# Variations on an antibody Fv against ribosomal protein eL30

Our target was large ribosomal subunit protein eL30 from Candidatus Verstraetearchaeota.

Target sequence: MDISKELKIAMSTGKVEIGFKTSLKAINNKKAKLIIVASNIPEKMKSKIEAKCNNVPIYIFPGTSWELGSVCGRPHMVSTVAIIDPGESSILKIKEG

Starting Fv, numbered sequentially along each chain: VH: QVQLVQSGAEVKKPGASVKVSCKASGYTFTDSYIHWVRQAPGQGLEWMGRIRTNGDDIKYAPRLQDRVTMTRDTSTSTVYMELSSLRSEDTAVYYCARELGERGEGTDYWGQGTTVTVSS VL: DVVMTQSPLSLPVTLGQPASISCKSSQSLLADFGEAYLNWFQQRPGQSPRRLIYEVSKRDSGVPDRFSGSGSGTDFTLKISRVEAEDVGVYYCMQSYYTVTTFGQGTRLEIK

Computed backbone of the complex, before any changes:
Amino acid sequence: MDISKELKIAMSTGKVEIGFKTSLKAINNKKAKLIIVASNIPEKMKSKIEAKCNNVPIYIFPGTSWELGSVCGRPHMVSTVAIIDPGESSILKIKEG
Amino acid sequence: QVQLVQSGAEVKKPGASVKVSCKASGYTFTDSYIHWVRQAPGQGLEWMGRIRTNGDDIKYAPRLQDRVTMTRDTSTSTVYMELSSLRSEDTAVYYCARELGERGEGTDYWGQGTTVTVSS
Amino acid sequence: DVVMTQSPLSLPVTLGQPASISCKSSQSLLADFGEAYLNWFQQRPGQSPRRLIYEVSKRDSGVPDRFSGSGSGTDFTLKISRVEAEDVGVYYCMQSYYTVTTFGQGTRLEIK
């Protein structure tokens, strides 16, 4: 699976929260179906996600927060993304389903 | 002790290329980014780009992206910056600088600088 | 690209007096978690730049406590509480939160 391609499809056809705070809100409101984190997410931020994610799967993106930001079409670092609606993407099939 | 040691000064003619090296020591080379920053005489700092030393994550400054290439050699812990089609305005001191690549904390260690002079 | 604008560009100061340098970013540097990613560098005459401050207000190792940083998502200040002769040089703000790293123009601090 090309995670970058599927994330772009989810952003254009579904609903995705981009950023740590908005992703955490989606988790707290039980709207997140998958959480994607950059490989270099600070441990403190990762621990906050793990403490609140309940049973929502966490996938480690194979790139840094600069790379994840680029995939998300952002000109800055992105550490965390939450998938709410996969739309036409296959992103929820990423092993931890 | 972290150290970045750069190659020596270069004198070039317009139209030539220059390749500057930056050898890192005192830390795990593959855990960081190396930035290249240049400074023309009497001028401020201009970011040229960065390369992640454990992979292929490379970003060049838009003004230079057609002329600059950055590479690394993990076996020698060395990063290279090559600037082609040199012009007189490329005369500058070229610095490499380390950034631990996960937090946006800026460049904590800098090389000594390499003077590149472009003159006809 | 995020434009970093420093003022003043030239700062003559009397020894022992405070100095203050402003840096403004064209876009917010405030990340979702923690403080903004604004950094300050000192370049003494003939030397490489040295990081003084990262994450707006955190002093790097070995930086005297007379240096302090403060600010918000777009407006930042470097202060020197009592200028010493060794503080002569050029000071730069810098951000590496965005994918293209940018520096301010520099502020030349001189003893008058």
């Amino acid at each position: 699976m090309d995670i970058s391609k599927e994330l772009k499809i989810a952003m254009s056809t579904g609903k995705v929260e981009i950023g740590f705070k908005t992703s955490l809100k989606a988790i707290n409101n039980k709207k997140a179906k998958l959480i994607i984190v950059a490989s270099n997410i600070p441990e403190k931020m990762k621990s906050k996600i793990e403490a609140k994610c309940n049973n929502v799967p966490i996938y480690i993106f194979p790139g840094t927060s600069w790379e994840l930001g680029s995939v998300c079409g952002r000109p800055h670092m992105v550490s965390t993304v939450a998938i709410i609606d996969p739309g036409e993407s296959s992103i929820l099939k990423i092993k931890e389903g | 002790q972290v150290q970045l040691v750069q190659s020596g000064a270069e004198v070039k003619k317009p139209g030539a290329s220059v390749k500057v090296s930056c050898k890192a020591s005192g830390y795990t080379f593959t855990d960081s980014y190396i930035h290249w920053v240049r400074q023309a005489p009497g001028q401020g700092l201009e970011w040229m780009g960065r390369i992640r030393t454990n992979g292929d994550d490379i970003k060049y400054a838009p003004r230079l992206q057609d002329r600059v290439t950055m590479t690394r050699d993990t076996s020698t812990s060395t990063v290279y910056m090559e600037l082609s089609s040199l012009r007189s305005e490329d005369t500058a001191v070229y610095y490499c600088a380390r950034e631990l690549g996960e937090r946006g904390e800026g460049t904590d260690y800098w090389g000594q600088g390499t003077t590149v002079t472009v003159s006809s | 690209d995020v434009v970093m604008t420093q003022s003043p560009l030239s700062l003559p100061v009397t020894l022992g007096q405070p100095a203050s340098i402003s840096c403004k970013s064209s876009q917010s540097l405030l990340a979702d978690f923690g403080e903004a990613y604004l950094n300050w560098f000192q370049q003494r005459p003939g030397q490489s730049p040295r990081r003084l401050i990262y994450e707006v207000s955190k002093r790097d190792s070995g930086v005297p406590d007379r240096f302090s940083g403060s600010g918000s998502g777009t407006d930042f200040t470097l202060k020197i509480s009592r200028v010493e002769a060794e503080d002569v040089g050029v000071y730069y703000c810098m951000q590496s939160y965005y994918t293209v790293t940018t520096f301010g123009q520099g502020t030349r601090l001189e003893i008058k």

Every structure and binding effect here came from computation, and none was measured.

## 1. VH D57R, VL D32Y and VL Y97M

We began with VH D57R, VL D32Y and VL Y97M, and predicted affinity fell sharply. In the starting design, VL Asp32 had hydrogen-bonded to the backbone of target Phe20, and VL Tyr97 had engaged target His76 and Met77. VH Asp57 had sat near the like charge of target Glu67. The mutant had no reliable pose, so we could not apportion blame, and the start remained the current lead.

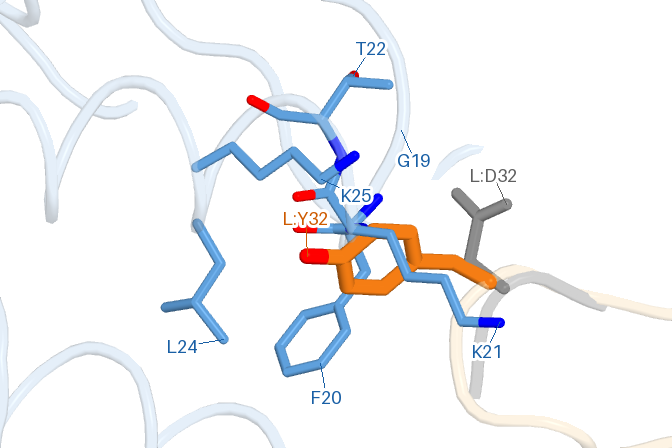
VL D32Y beside target Gly19, Phe20 and Lys21, with the old side chain gray, the new one orange and target residues blue. The close-ups each come from a single predicted structure, whose polar contacts are dashed; the discussion ignores those that don't recur across predictions.

## 2. VL D32K and VL Y98M

Pairing VL D32K with VL Y98M was predicted to weaken binding greatly. The first change reversed a charge beside target Phe20, and the second removed a ring lying against target Pro75 and His76. Either could have mattered, but the mutant could not be placed with confidence.

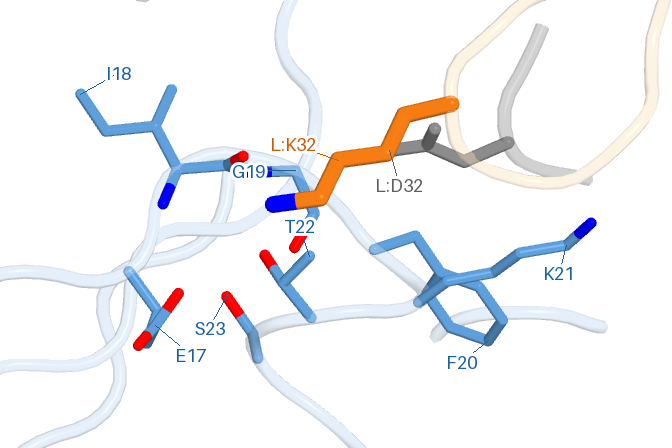
VL D32K near target Gly19, Phe20 and Lys21.

## 3. VH R52I and VL Y37H

VH R52I with VL Y37H was predicted to be harmless, though no better. The shorter side chains largely lost touch with target Thr64 and Met77, respectively. A new backbone hydrogen bond from VL Ser96 to target Trp66 perhaps compensated. Neither change was kept.

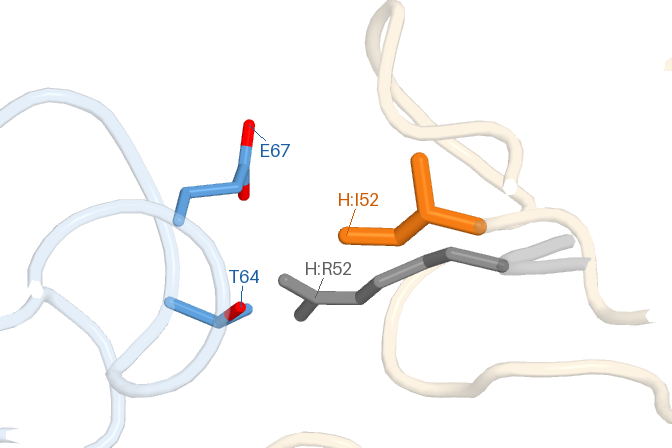
VH R52I with target Thr64 and Glu67.

## 4. VH G104M and VL T101L

With VH G104M and VL T101L, the modelled interface improved greatly. In CDR-H3, glycine had only grazed target Met77, whereas methionine packed against both it and target Asn40. In CDR-L3, threonine had lacked a steady partner, whereas leucine reached target Trp66. VH Arg52 also gained a salt bridge to target Glu67.

The larger hydrophobic side chains probably filled empty space, although neither was tested alone. Both entered the current lead.

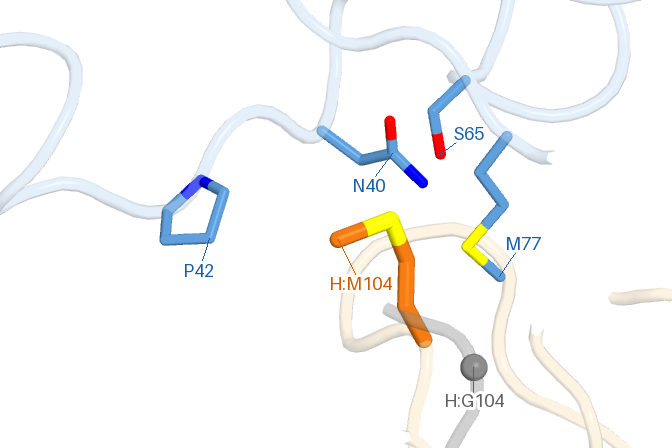
VH G104M among target Asn40, Pro42, Ser65 and Met77.

## 5. VH Y33K, VH D57E and VL Y97R

The combination of VH Y33K, VH D57E and VL Y97R was predicted to be very harmful. VH Tyr33 had hydrogen-bonded to target Thr64 and leaned on target Trp66, while VL Tyr97 had covered target His76 and Met77. Flexible cations were probably poor substitutes for those rings, and glutamate preserved the negative charge near target Glu67. No dependable pose emerged.

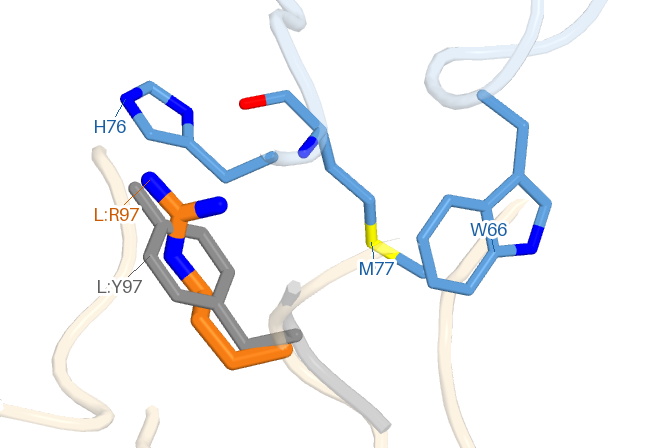
VL Y97R alongside target Trp66, His76 and Met77.

## 6. VH T107F

Predicted affinity rose with the single change VH T107F. Neither residue at this CDR-H3 position touched the target steadily, so direct contacts did not explain the gain. VL Ser96 acquired a backbone hydrogen bond to target Trp66, possibly through a shift in loop packing. We carried the phenylalanine forward.

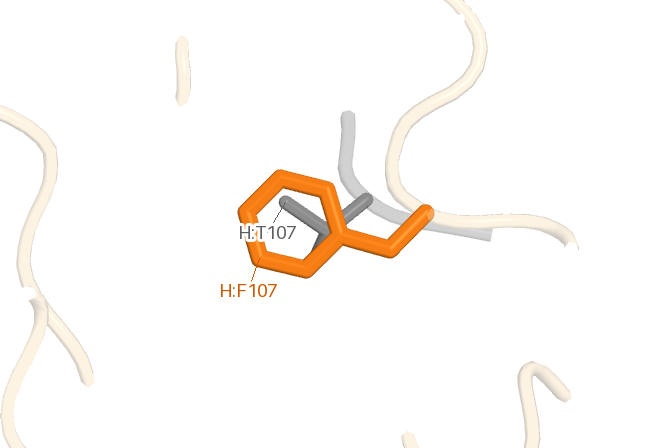
VH T107F, with no target residue close enough to draw.

## 7. VH H35W and VH D57R

Next came VH H35W with VH D57R, and the modelled interface deteriorated badly. Arginine turned the like-charge pairing with target Glu67 into a salt bridge. However, VH His35 had packed against target Trp66, and tryptophan held no steady contact, perhaps being too bulky. VL Asp32 also lost its hydrogen bond to the backbone of target Lys21. An attractive charge pair was not enough to carry this mutant.

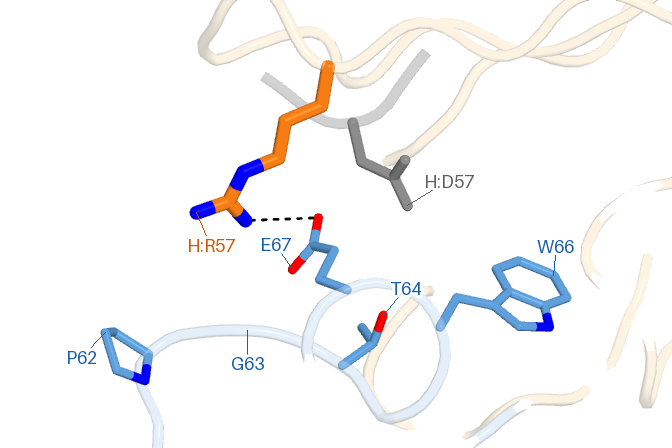
VH D57R near target Thr64, Trp66 and Glu67.

## 8. VH R52F

On its own, VH R52F was predicted to impair binding severely. The salt bridge to target Glu67 vanished, and phenylalanine found no lasting partner. Isoleucine had been tolerated here in mutant 3, plausibly because the lead at that stage had no such bridge to lose.

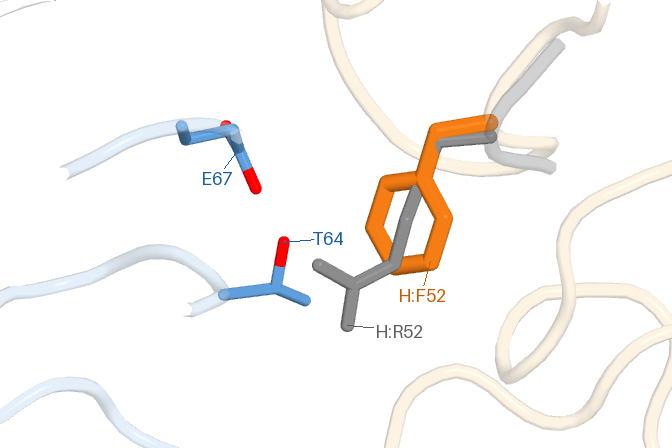
VH R52F beside target Thr64 and Glu67.

## 9. VL D32A and VL Y97F

Predicted affinity fell steeply with VL D32A and VL Y97F. Aspartate had hydrogen-bonded to the backbone of target Phe20 and Lys21, and tyrosine to target His76. Both replacements lacked polar side-chain groups, a likely cost, although the mutant's pose was too uncertain to show it.

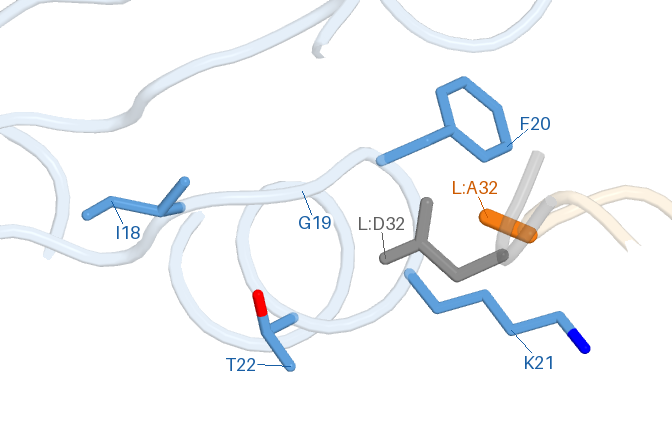
VL D32A with target Gly19, Phe20 and Lys21.

## 10. VL S96G and VL Y97F

VL S96G together with VL Y97F was predicted to be strongly harmful. Phenylalanine retained the packing and the backbone pairing with target Met77, but lost the hydrogen bond to target His76. Glycine gave up the backbone bond to target Trp66, perhaps by loosening CDR-L3. New contacts from VL Phe33 to target Lys44 and Lys48 did not make up the difference.

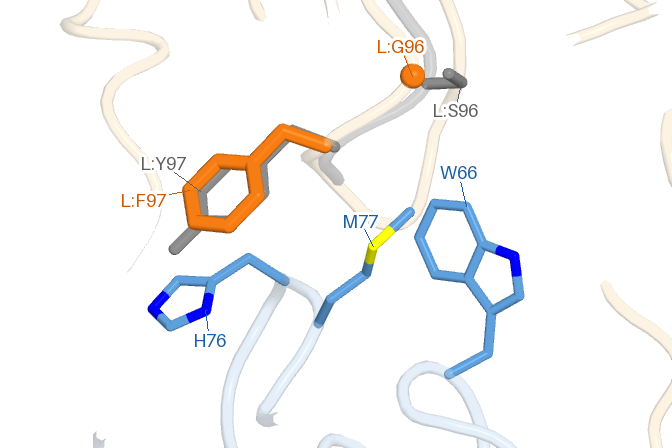
VL S96G and VL Y97F beside target Trp66, His76 and Met77.

## 11. VH M104R and VL Y98M

The modelled interface deteriorated markedly under VH M104R and VL Y98M. Arginine kept the contacts with target Asn40 and Met77, reached target Pro42 and hydrogen-bonded to target Ser65. Yet VL Met98 lost the tyrosine's contact with target His76, and both VH His35 and VL Ser96 let go of target Trp66. The losses apparently outweighed the additions.

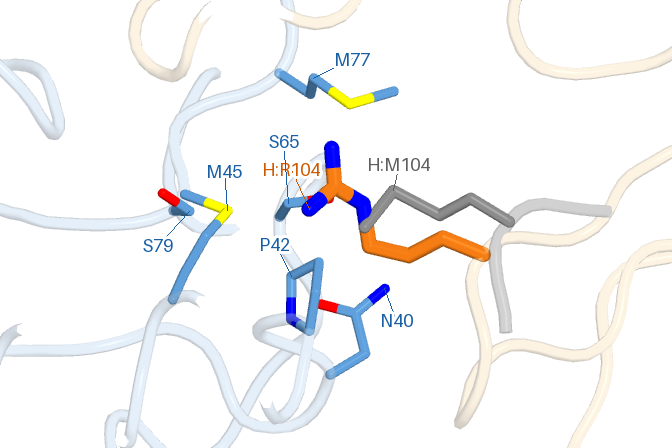
VH M104R among target Asn40, Pro42, Ser65 and Met77.

## 12. VL F33L and VL S96T

VL F33L and VL S96T left predicted affinity essentially unchanged. Leucine stayed against target Met45 but no longer reached target Phe20 or Ser79, suggesting that those contacts were dispensable. Threonine preserved the backbone bond to target Trp66. We stayed with the current lead.

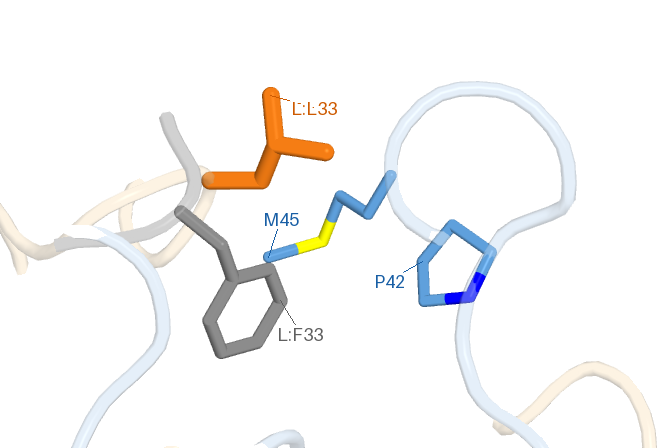
VL F33L near target Pro42 and Met45.

## 13. VL Y97N

The lone change VL Y97N was predicted to weaken binding drastically. Tyrosine had combined packing and hydrogen bonding at target His76 and Met77, and with asparagine no trustworthy pose remained. This isolated the position's importance, and suggested that a small polar group could not stand in for the aromatic side chain.

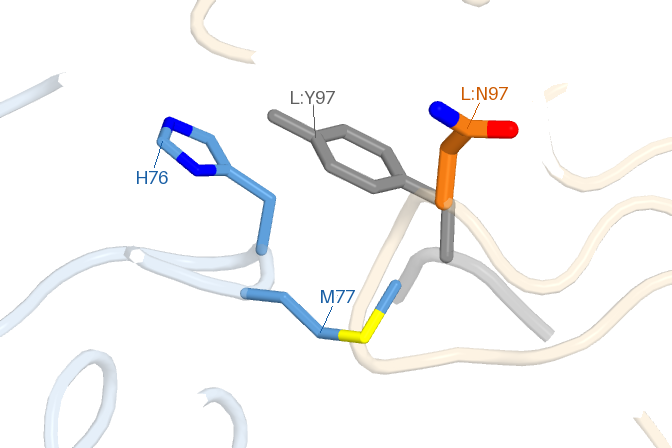
VL Y97N with target His76 and Met77.

## 14. VH R50L

After VH R50L, predicted affinity fell a long way. This CDR-H2 arginine had rested against target Trp66, whereas leucine merely brushed target Trp66 and Met77, and the Fv adopted a different pose. Arginine's flat, charged end suits aromatic rings and may have helped orient the antibody.

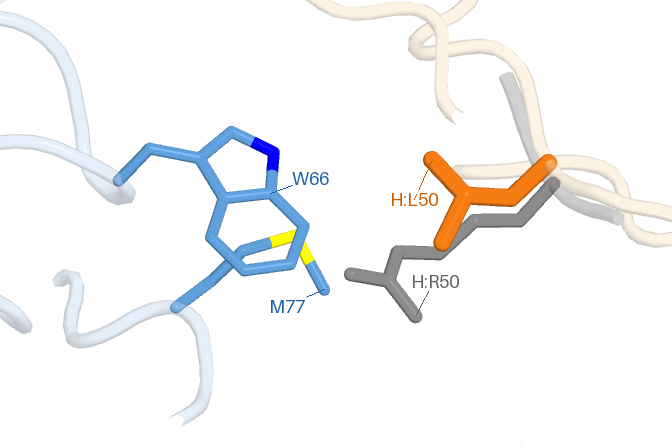
VH R50L beside target Trp66 and Met77.

## 15. VH M104D and VL Y97F

Combining VH M104D with VL Y97F was predicted to impair binding greatly. A short, charged side chain replaced the methionine that had lain against target Asn40 and Met77, and the hydroxyl near target His76 disappeared. Both were plausible penalties, but there was no credible pose to inspect.

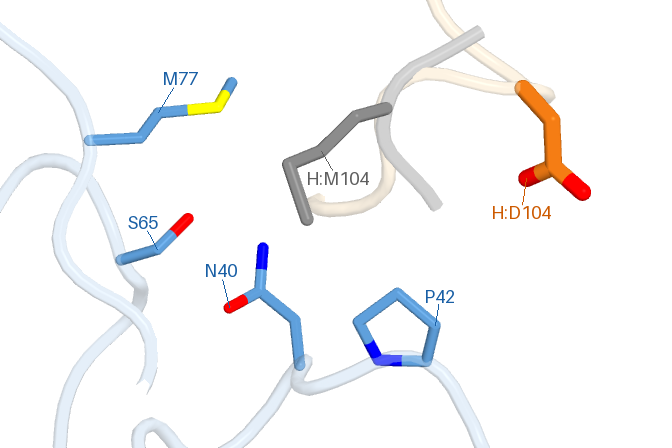
VH M104D near target Asn40, Pro42, Ser65 and Met77.

## 16. VH G101Y, VL S96N and VL T99Q

Together, VH G101Y, VL S96N and VL T99Q were predicted to improve binding. Where glycine had made only glancing contact, VH Tyr101 packed against target Thr64 and formed a backbone hydrogen bond to target Asn40. VL Asn96 kept the backbone bond to target Trp66.

VL Gln99 retained the backbone pairing with target Pro75, while trading threonine's other hydrogen bond there for one to the backbone of target Trp66. Its packing also shifted from target His76 to Trp66. Longer reach probably helped, though the credit belonged to the set, and all three changes were kept.

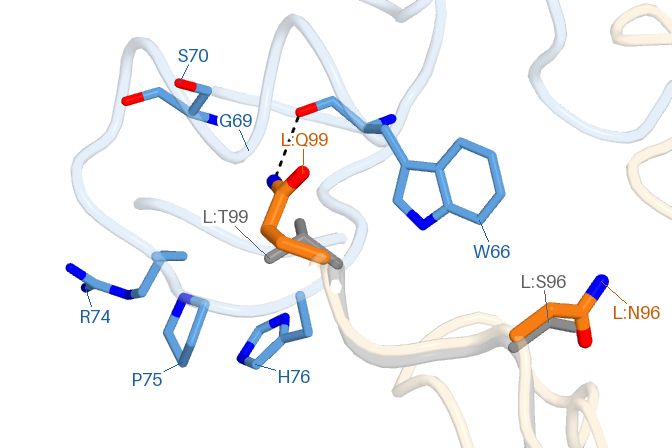
VL T99Q and VL S96N with target Trp66, Pro75 and His76.

## The resulting design

Mutant 16 was the best overall, with predicted affinity far above the start. It carried VH G101Y, G104M and T107F, plus VL S96N, T99Q and T101L.

Final sequence: VH: QVQLVQSGAEVKKPGASVKVSCKASGYTFTDSYIHWVRQAPGQGLEWMGRIRTNGDDIKYAPRLQDRVTMTRDTSTSTVYMELSSLRSEDTAVYYCARELYERMEGFDYWGQGTTVTVSS VL: DVVMTQSPLSLPVTLGQPASISCKSSQSLLADFGEAYLNWFQQRPGQSPRRLIYEVSKRDSGVPDRFSGSGSGTDFTLKISRVEAEDVGVYYCMQNYYQVLTFGQGTRLEIK

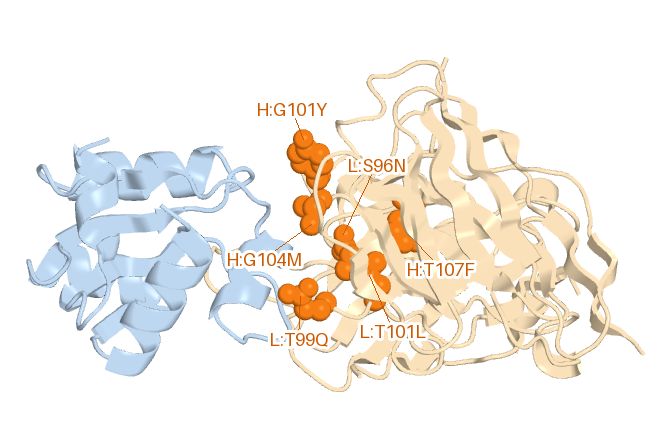
The whole final complex, with the target pale blue, the binder pale orange and side chains that differ from the start as orange spheres.

## What this target wanted

The predictions favored surrounding target Trp66 with VH Tyr33, His35 and Arg50, joined by hydrophobic side chains at VH 104 and VL 101. Along the target loop from Pro75 to Met77, they favored backbone pairing and tyrosines at VL 97 and 98. The preferred polar anchors were VL Asp32 against the backbone of target Phe20, and VH Arg52 against target Glu67.

Aromatic residues at VH 101 and 107 and glutamine at VL 99 accompanied further predicted gains. There was some latitude at VL 33, which accepted leucine, and at VL 96, where serine, threonine and asparagine all supported the backbone bond.

The clearest things to avoid were asparagine at VL 97, leucine at VH 50 and loss of an established VH Arg52 salt bridge. Every mutant that replaced VL Asp32, Tyr97 or Tyr98, or put a charge at VH 104, was also strongly disfavored, although most of that evidence came from combined changes.